# Fitting a minibinder to a bacterial TIR domain-containing protein

A surface that mixes aromatic and aliphatic side chains with glutamates and lysines poses a chemical problem: a binder must cover the oily parts without stranding the charges away from water. Here that surface belongs to a bacterial TIR domain-containing protein, and the binder is a three-helix minibinder of 64 residues.

Target sequence: MPYYQIQAILSGNRTKTITNKTENATLTDFVLPFISNGAIELNWGNNKNTYQVLELRIYKTKNAWDKKGGIKFEVLTQKSRNIYSFFEKKAMSILKAKTYPVFIIMPIQGDKFGTQNDQRIFKEFELRFQQIEALLQDFDCTAIRIDKEYALEELVKRIKQEIERSLFVIADLTEERPSCYFEAGYGEAKGKPIIYIASKESAIAPGSKTNIHFDIHRNVNYFSNHEEMNDKIKNVIEKNKEKLFTPAEERILQTG

Starting binder: MERLLEAFDDEELLALRRTTRRFIGAFEAVARRGDGSARAREMVRDLSRTADLIERKRARRARR

Predicted complex (target, then binder):
Amino acid sequence: MPYYQIQAILSGNRTKTITNKTENATLTDFVLPFISNGAIELNWGNNKNTYQVLELRIYKTKNAWDKKGGIKFEVLTQKSRNIYSFFEKKAMSILKAKTYPVFIIMPIQGDKFGTQNDQRIFKEFELRFQQIEALLQDFDCTAIRIDKEYALEELVKRIKQEIERSLFVIADLTEERPSCYFEAGYGEAKGKPIIYIASKESAIAPGSKTNIHFDIHRNVNYFSNHEEMNDKIKNVIEKNKEKLFTPAEERILQTG
Amino acid sequence: MERLLEAFDDEELLALRRTTRRFIGAFEAVARRGDGSARAREMVRDLSRTADLIERKRARRARR
């Protein structure tokens, strides 16, 4: 395992040396705080101290550095390349990803110039998306949907990409569109949690006292209006936070 | 559709077939109740065609 040696440049030409860290500790404990706040925390004995940092320098070594081992830290830095920029790129990627993507499966209604019914449907799904989008901001999530029609091959490629990077999926089944069911099926195939919703006016709900149940943890949440829709979504998110907010990226980091 | 199914590996196709069959069962239940049954029968037909295409794709891959 390689070692990372860190030099923090402070005001007044002072420096702090932090030695023998892992790659993950270098990123999370030093580089991210430096980029975010211009500061790092160090322990002096039992005290935590915050230092304002002008520059971080980072050096990779095969062996641990030992203060008593005869090689001065300055000699080590002269023979090694400063690799701060490698960590900066990783940290900026993390900081840009401030919200979690959530893919929204719903009918694409592109005919705002069609019949009155086509226009009503278009406006309804625009409003539903806006309401879901606003709710998801309360959970640090960004709603994503397919916003135009694609050729079928391009649509499948786009859907796979968005579902795979999403934390979970919300699927609106109201219009009983085969494409929406195909998208939901793929999400389940990738192991994504899916919150199913549908209007009580849909063919799968109203006039019947039976809800469709896919299994014990994927019930369809029926609604009569946008407030009820969002209350149902909010309730599912709150009851299932740990399941919904365990991203696949965390598993990849653990297996590296 | 068959060409698009090439983007899915065998494990994904199995899971997709399973979920499609669950959806078919849901629409068959709606169709039996009679309420909204014309749309439900259309969905059964459309989803059944999808399930058949998935099954044919899996069968062709198994011969390789």

All structures and changes in binding are computed, not measured. Each trial makes replacements in the current lead, the best binder design so far.

## Trial 1: L5W+F23A

Would L5W+F23A disrupt binding to the target?

Result: Yes, predicted binding is severely disrupted. In the starting design, binder F23 rests against target Y181, A184, G185 and F214, while binder L5 only grazes target F182. The variant cannot be placed reliably. Losing the phenyl ring is a plausible cause, though the bulky tryptophan may contribute.

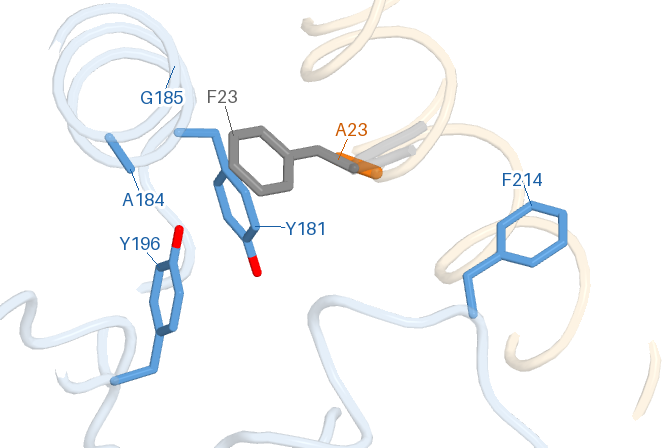
F23A near target Y181, G185 and F214, with the old side chain gray, the new one orange and target residues blue. Only one of the repeated predictions is pictured each time, with dashes for its possible hydrogen bonds; only those that persist from model to model count as bonds in the text.

## Trial 2: L4G

Does L4G make a better binder, a worse binder or an equivalent one?

Result: A better binder, by prediction, and it becomes the current lead. In the binder's first helix, L4 lies against target L152 and V156, whereas glycine just brushes target E153 and V156. Elsewhere, binder V30 gains target I212 and binder F27 loses target E176. Removing the side chain may let the binder settle differently.

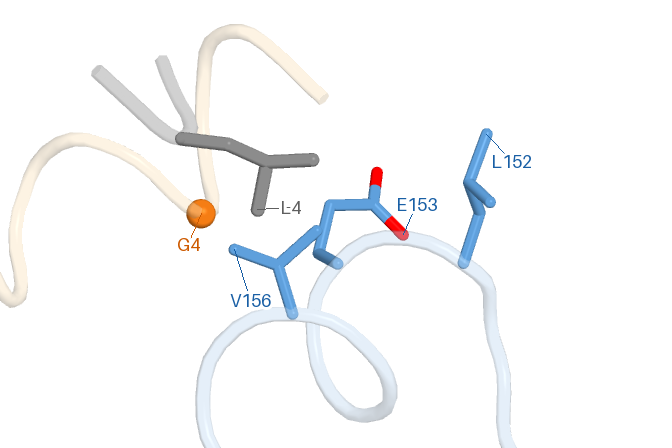
L4G beside target L152, E153 and V156.

## Trial 3: A7L+A26Y

What is the net effect of giving the current lead A7L+A26Y?

Result: A net loss in predicted binding. Binder L7 adds target V156 to the existing K157 contact, and binder Y26 reaches beyond target F214 to I204 and H217. However, binder T19 loses its hydrogen bond to the target G185 backbone, and binder F23 and V30 lose target G185 and I212, respectively. The added bulk may lever the second helix out of place.

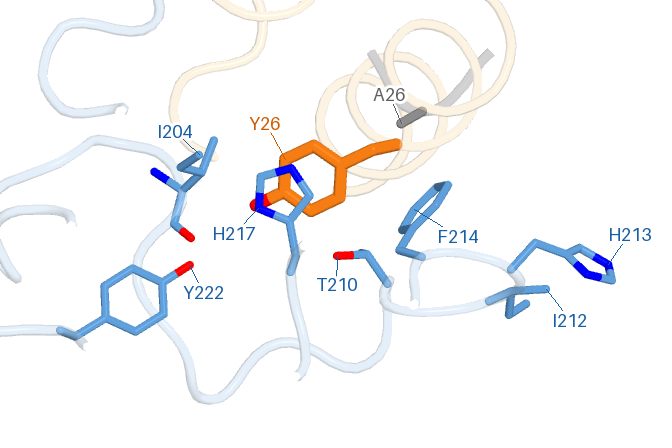
A26Y among target I204, F214 and H217.

## Trial 4: A15G+F23Y

Would A15G+F23Y disrupt binding?

Result: No, it is predicted to enhance binding, and both replacements are carried forward. Binder Y23 keeps the ring's contacts with target Y181, G185 and I216, adding hydrogen bonds to target E188 and Y196. Binder G15 only skims target A189, against which alanine sat. Either the new hydroxyl or the extra room could be responsible.

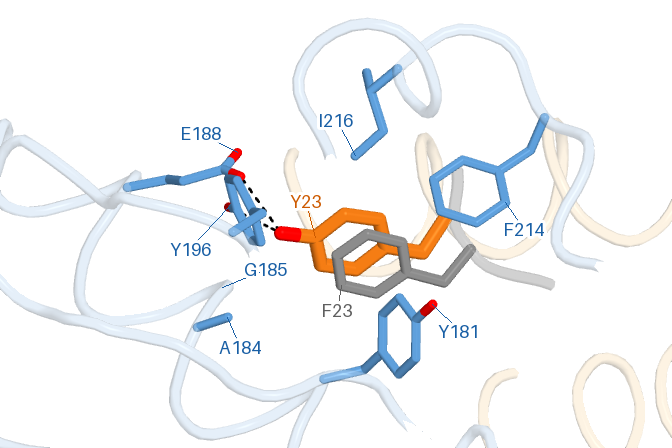
F23Y with target Y181, G185, E188, Y196 and I216.

## Trial 5: F27V+D46M

Is F27V+D46M better, worse or equivalent?

Result: A far worse binder in the prediction. Binder F27 normally covers target E176, Y181 and F214, and binder D46 meets target P178. No dependable complex emerges for the variant. Valine is probably too short to stand in for the ring, but its effect cannot be separated from methionine's.

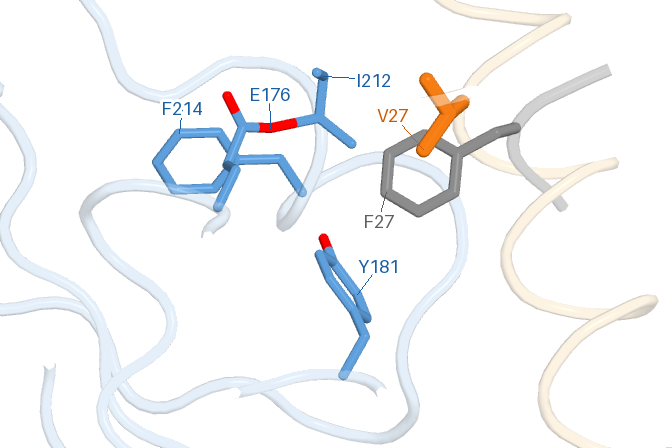
F27V near target E176, Y181 and F214.

## Trial 6: F8L

What is the net effect of F8L?

Result: A net loss in computed binding. From a binder loop, F8 spans target V156, K160, F182 and Y186; leucine retains only Y186. Binder L16 gains target G185, while binder Y23 loses target I216. Hydrophobicity alone seems insufficient where a broad ring can bridge two target helices.

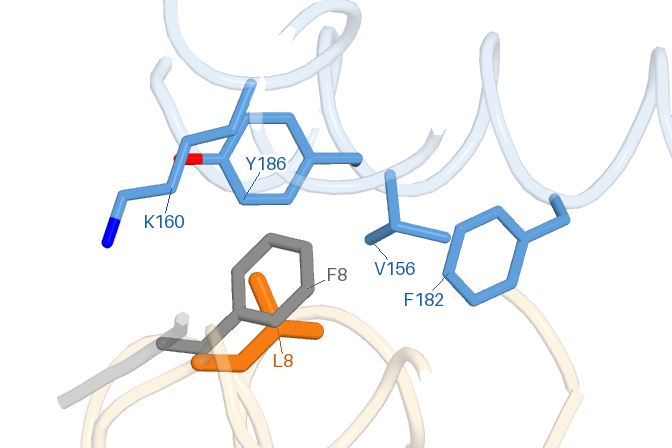
F8L among target V156, K160, F182 and Y186.

## Trial 7: A7D+E12F

Would A7D+E12F disrupt binding?

Result: Yes, modelled binding suffers badly. Binder E12 forms salt bridges with target K160 and K190 and a hydrogen bond with Y186, despite the like charge of target E164 nearby. Binder A7 touches target K157. The variant's position is uncertain. Phenylalanine cannot supply those polar bonds, a likely cost, although the aspartate may also hurt.

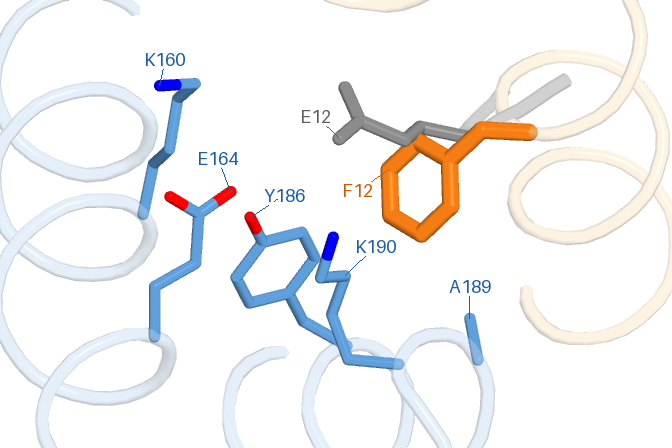
E12F beside target K160, E164, Y186 and K190.

## Trial 8: R3N+F8Q

How does R3N+F8Q compare: better, worse or equivalent?

Result: A much worse predicted binder, with no trustworthy placement. The replacements remove binder R3, which touches target E153, and the F8 ring. Polar glutamine probably suits the patch around target V156 and F182 poorly, consistent with F8L, but R3N may share the blame.

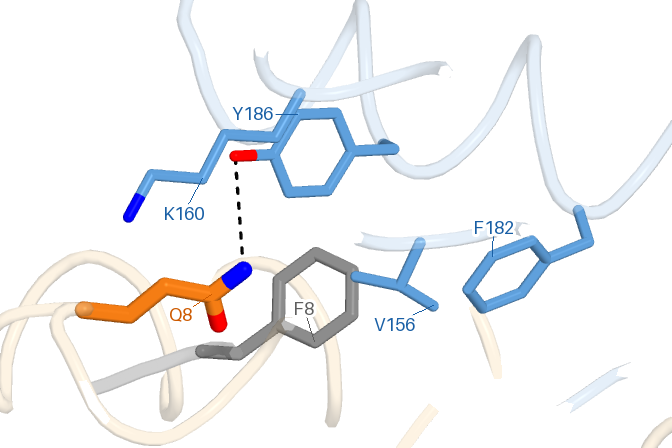
F8Q facing target V156, K160, F182 and Y186.

## Trial 9: T19H+T50W

What does T19H+T50W do to binding overall?

Result: A large net loss is predicted. Binder H19 touches target G185, E188 and A189 but lacks threonine's hydrogen bond to the G185 backbone. Binder W50 still meets target F182, yet binder L5 and F8 lose it. Binder Y23 also loses its bond to target E188, though binder A7 gains target K160. Either larger side chain could be crowding its neighbours.

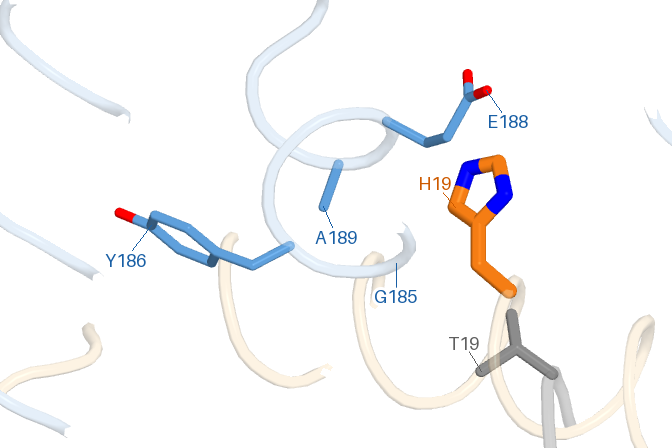
T19H near target G185, E188 and A189.

## Trial 10: Y23F+R39K

Would Y23F+R39K disrupt binding?

Result: No, predicted binding improves, and this variant becomes the current lead. The restored binder F23 keeps its packing but gives up the hydrogen bonds to target E188 and Y196, which therefore appear dispensable. Binder K39, like arginine, lies against target E176 and bonds to its backbone. These contacts do not explain the gain.

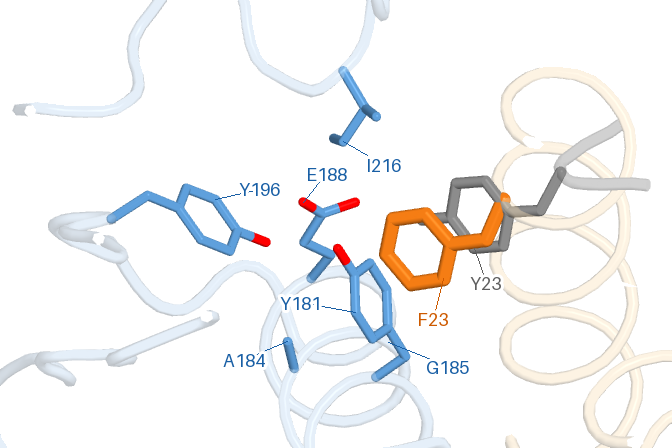
Y23F with target Y181, G185, E188, Y196 and I216.

## Trial 11: R22Y+F23I

Is the R22Y+F23I binder better, worse or equivalent?

Result: Far worse, as modelled, and no clear binding arrangement is found. Tyrosine cannot reproduce the salt bridge from binder R22 to target E188. Branched isoleucine may also fit less well than a flat ring over target G185, which has no side chain. Either change could account for the drop.

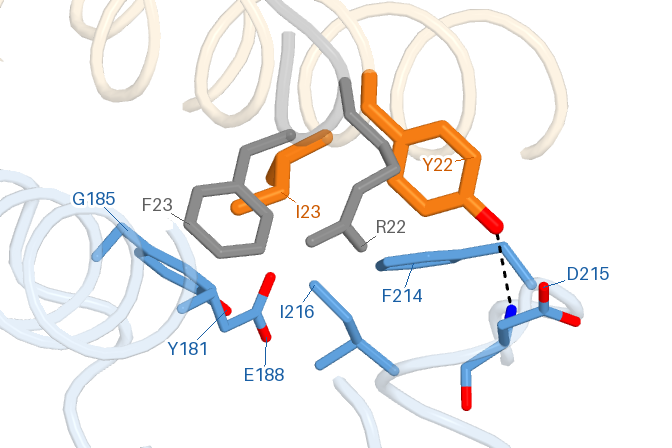
R22Y+F23I near target Y181, G185, E188 and I216.

## Trial 12: R22K+F23E

What is the net effect of R22K+F23E?

Result: A steep loss in predicted binding, with no reliable fit. Lysine preserves the positive charge at binder position 22, so suspicion falls more on F23E, though it is not tested alone. It would put a carboxylate against target Y181 and I216, close to the acidic E188.

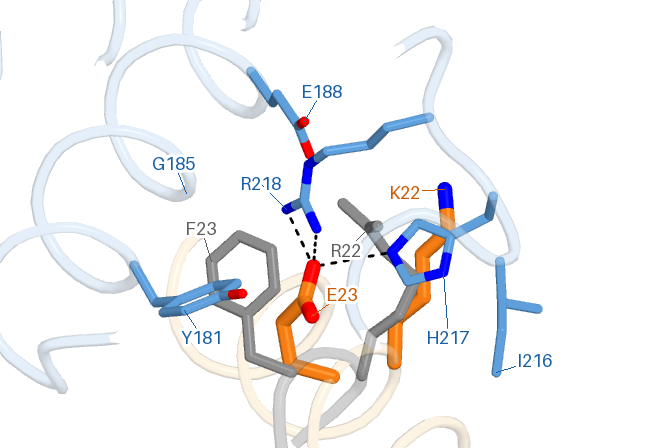
R22K+F23E beside target Y181, E188 and I216.

## Trial 13: L16A+D35T

Would L16A+D35T disrupt binding?

Result: Yes, computed binding falls sharply. Binder L16 nestles against target F182 and Y186, whereas alanine merely grazes target A189. Binder L5 also loses target F182. Binder position 35, in a loop, makes only glancing contact before and after, so lost hydrophobic packing is the likelier cause.

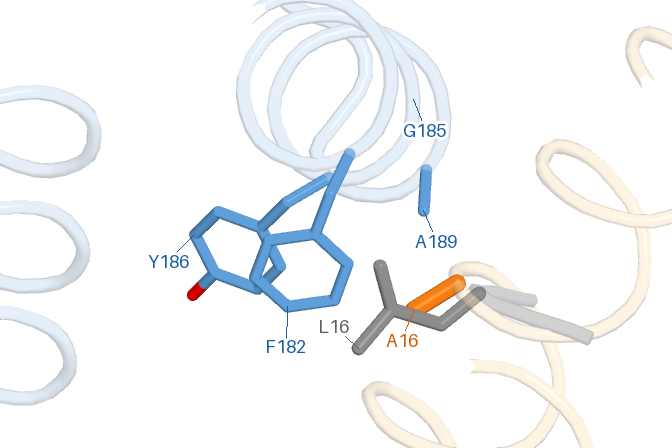
L16A with target F182, Y186 and A189.

## Trial 14: A26Y+M43K

Does A26Y+M43K come out better, worse or equivalent?

Result: A far worse predicted binder that cannot be positioned with confidence. Binder M43 lies along target E176, R177, P178 and Y181, where lysine might bury a charge. Binder A26 sits against target F214, and tyrosine there also featured in an earlier loss, so both replacements are suspect.

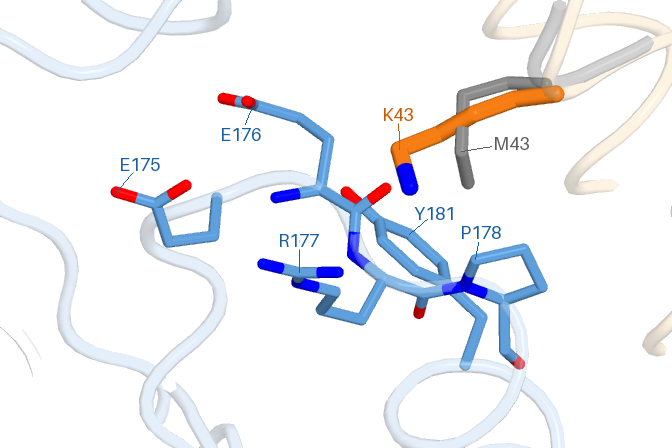
M43K, with the variant laid onto the current lead's pose, near target E176, R177, P178 and Y181.

## Trial 15: E12D+K39E

How does binding change overall with E12D+K39E?

Result: A large net loss is computed, leaving the complex unresolved. Aspartate at binder position 12 may be too short to reach both target K160 and K190. K39E trades a hydrogen-bond donor for a negative charge beside target E176. This trial cannot tell those costs apart.

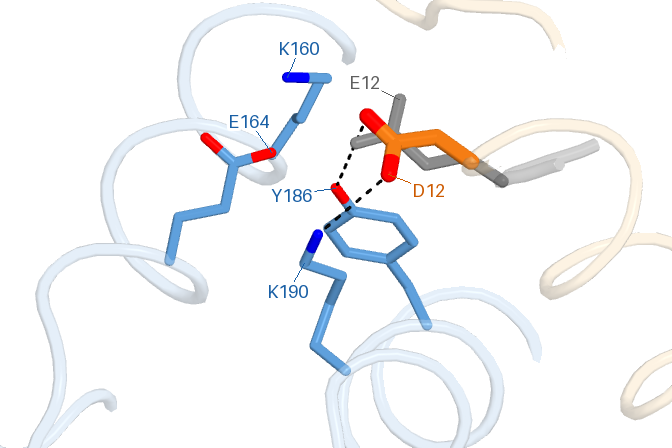
E12D among target K160, E164, Y186 and K190.

## Trial 16: D46E+T50I

Would D46E+T50I disrupt binding?

Result: No, predicted binding looks about the same, and the current lead is retained. Binder E46 still touches target P178, and binder I50 still touches target F182. These third-helix positions seem to tolerate modest changes in length and polarity, at least together.

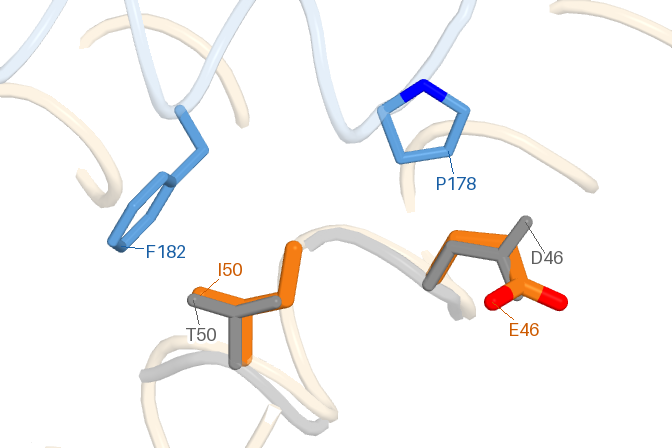
D46E+T50I beside target P178 and F182.

## Trial 17: T19S

Is T19S better, worse or equivalent?

Result: A worse binder, by prediction. Binder S19 stays against target G185 but hydrogen-bonds to target E188 instead of the G185 backbone, while binder L16 gains contact with G185. Threonine's methyl group may help aim the hydroxyl at the backbone.

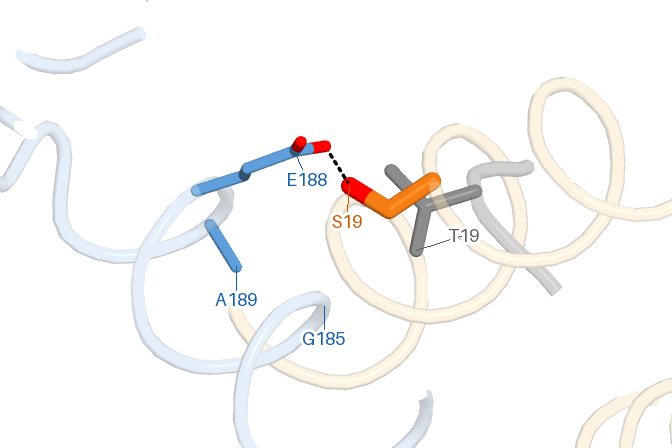
T19S near target G185, E188 and A189.

## The overall best: L4G+A15G+R39K

The best design comes from trial 10. It is predicted to bind far better than the start, with a confidently modelled interface.

Final binder: MERGLEAFDDEELLGLRRTTRRFIGAFEAVARRGDGSAKAREMVRDLSRTADLIERKRARRARR

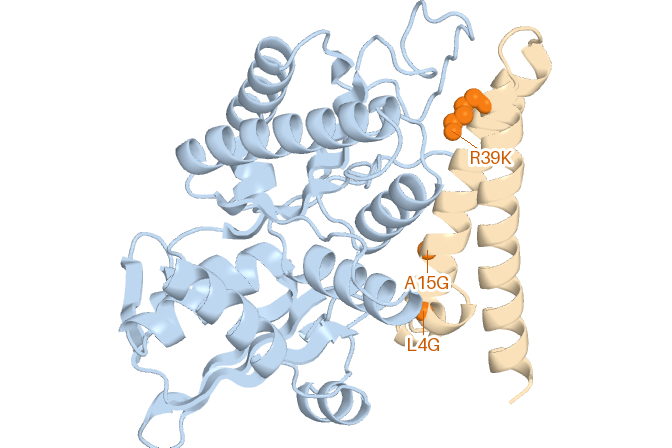
The whole final complex, with the target pale blue, the binder pale orange and side chains that differ from the start as orange spheres.

## What this target wants

The predictions favor a hydrophobic centre. Binder F8 and L16 cover target F182 and Y186, while binder F23, F27 and M43 gather around target Y181. Position 8 prefers phenylalanine to leucine, and position 23 accommodates phenylalanine or tyrosine.

Around that centre, they favor well-placed polar groups on the binder: E12 between target K160 and K190, T19 at the target G185 backbone, R22 opposite target E188, and a positive donor at position 39 for target E176. Glycine is favored at binder position 4 and accepted at 15, while 46 and 50 allow some latitude.

They argue against shrinking or charging the central hydrophobic residues, adding bulk at binder positions 19 or 26, and making 39 acidic. Only positions 4, 8 and 19 are tested alone, so the other preferences are inferred from paired replacements.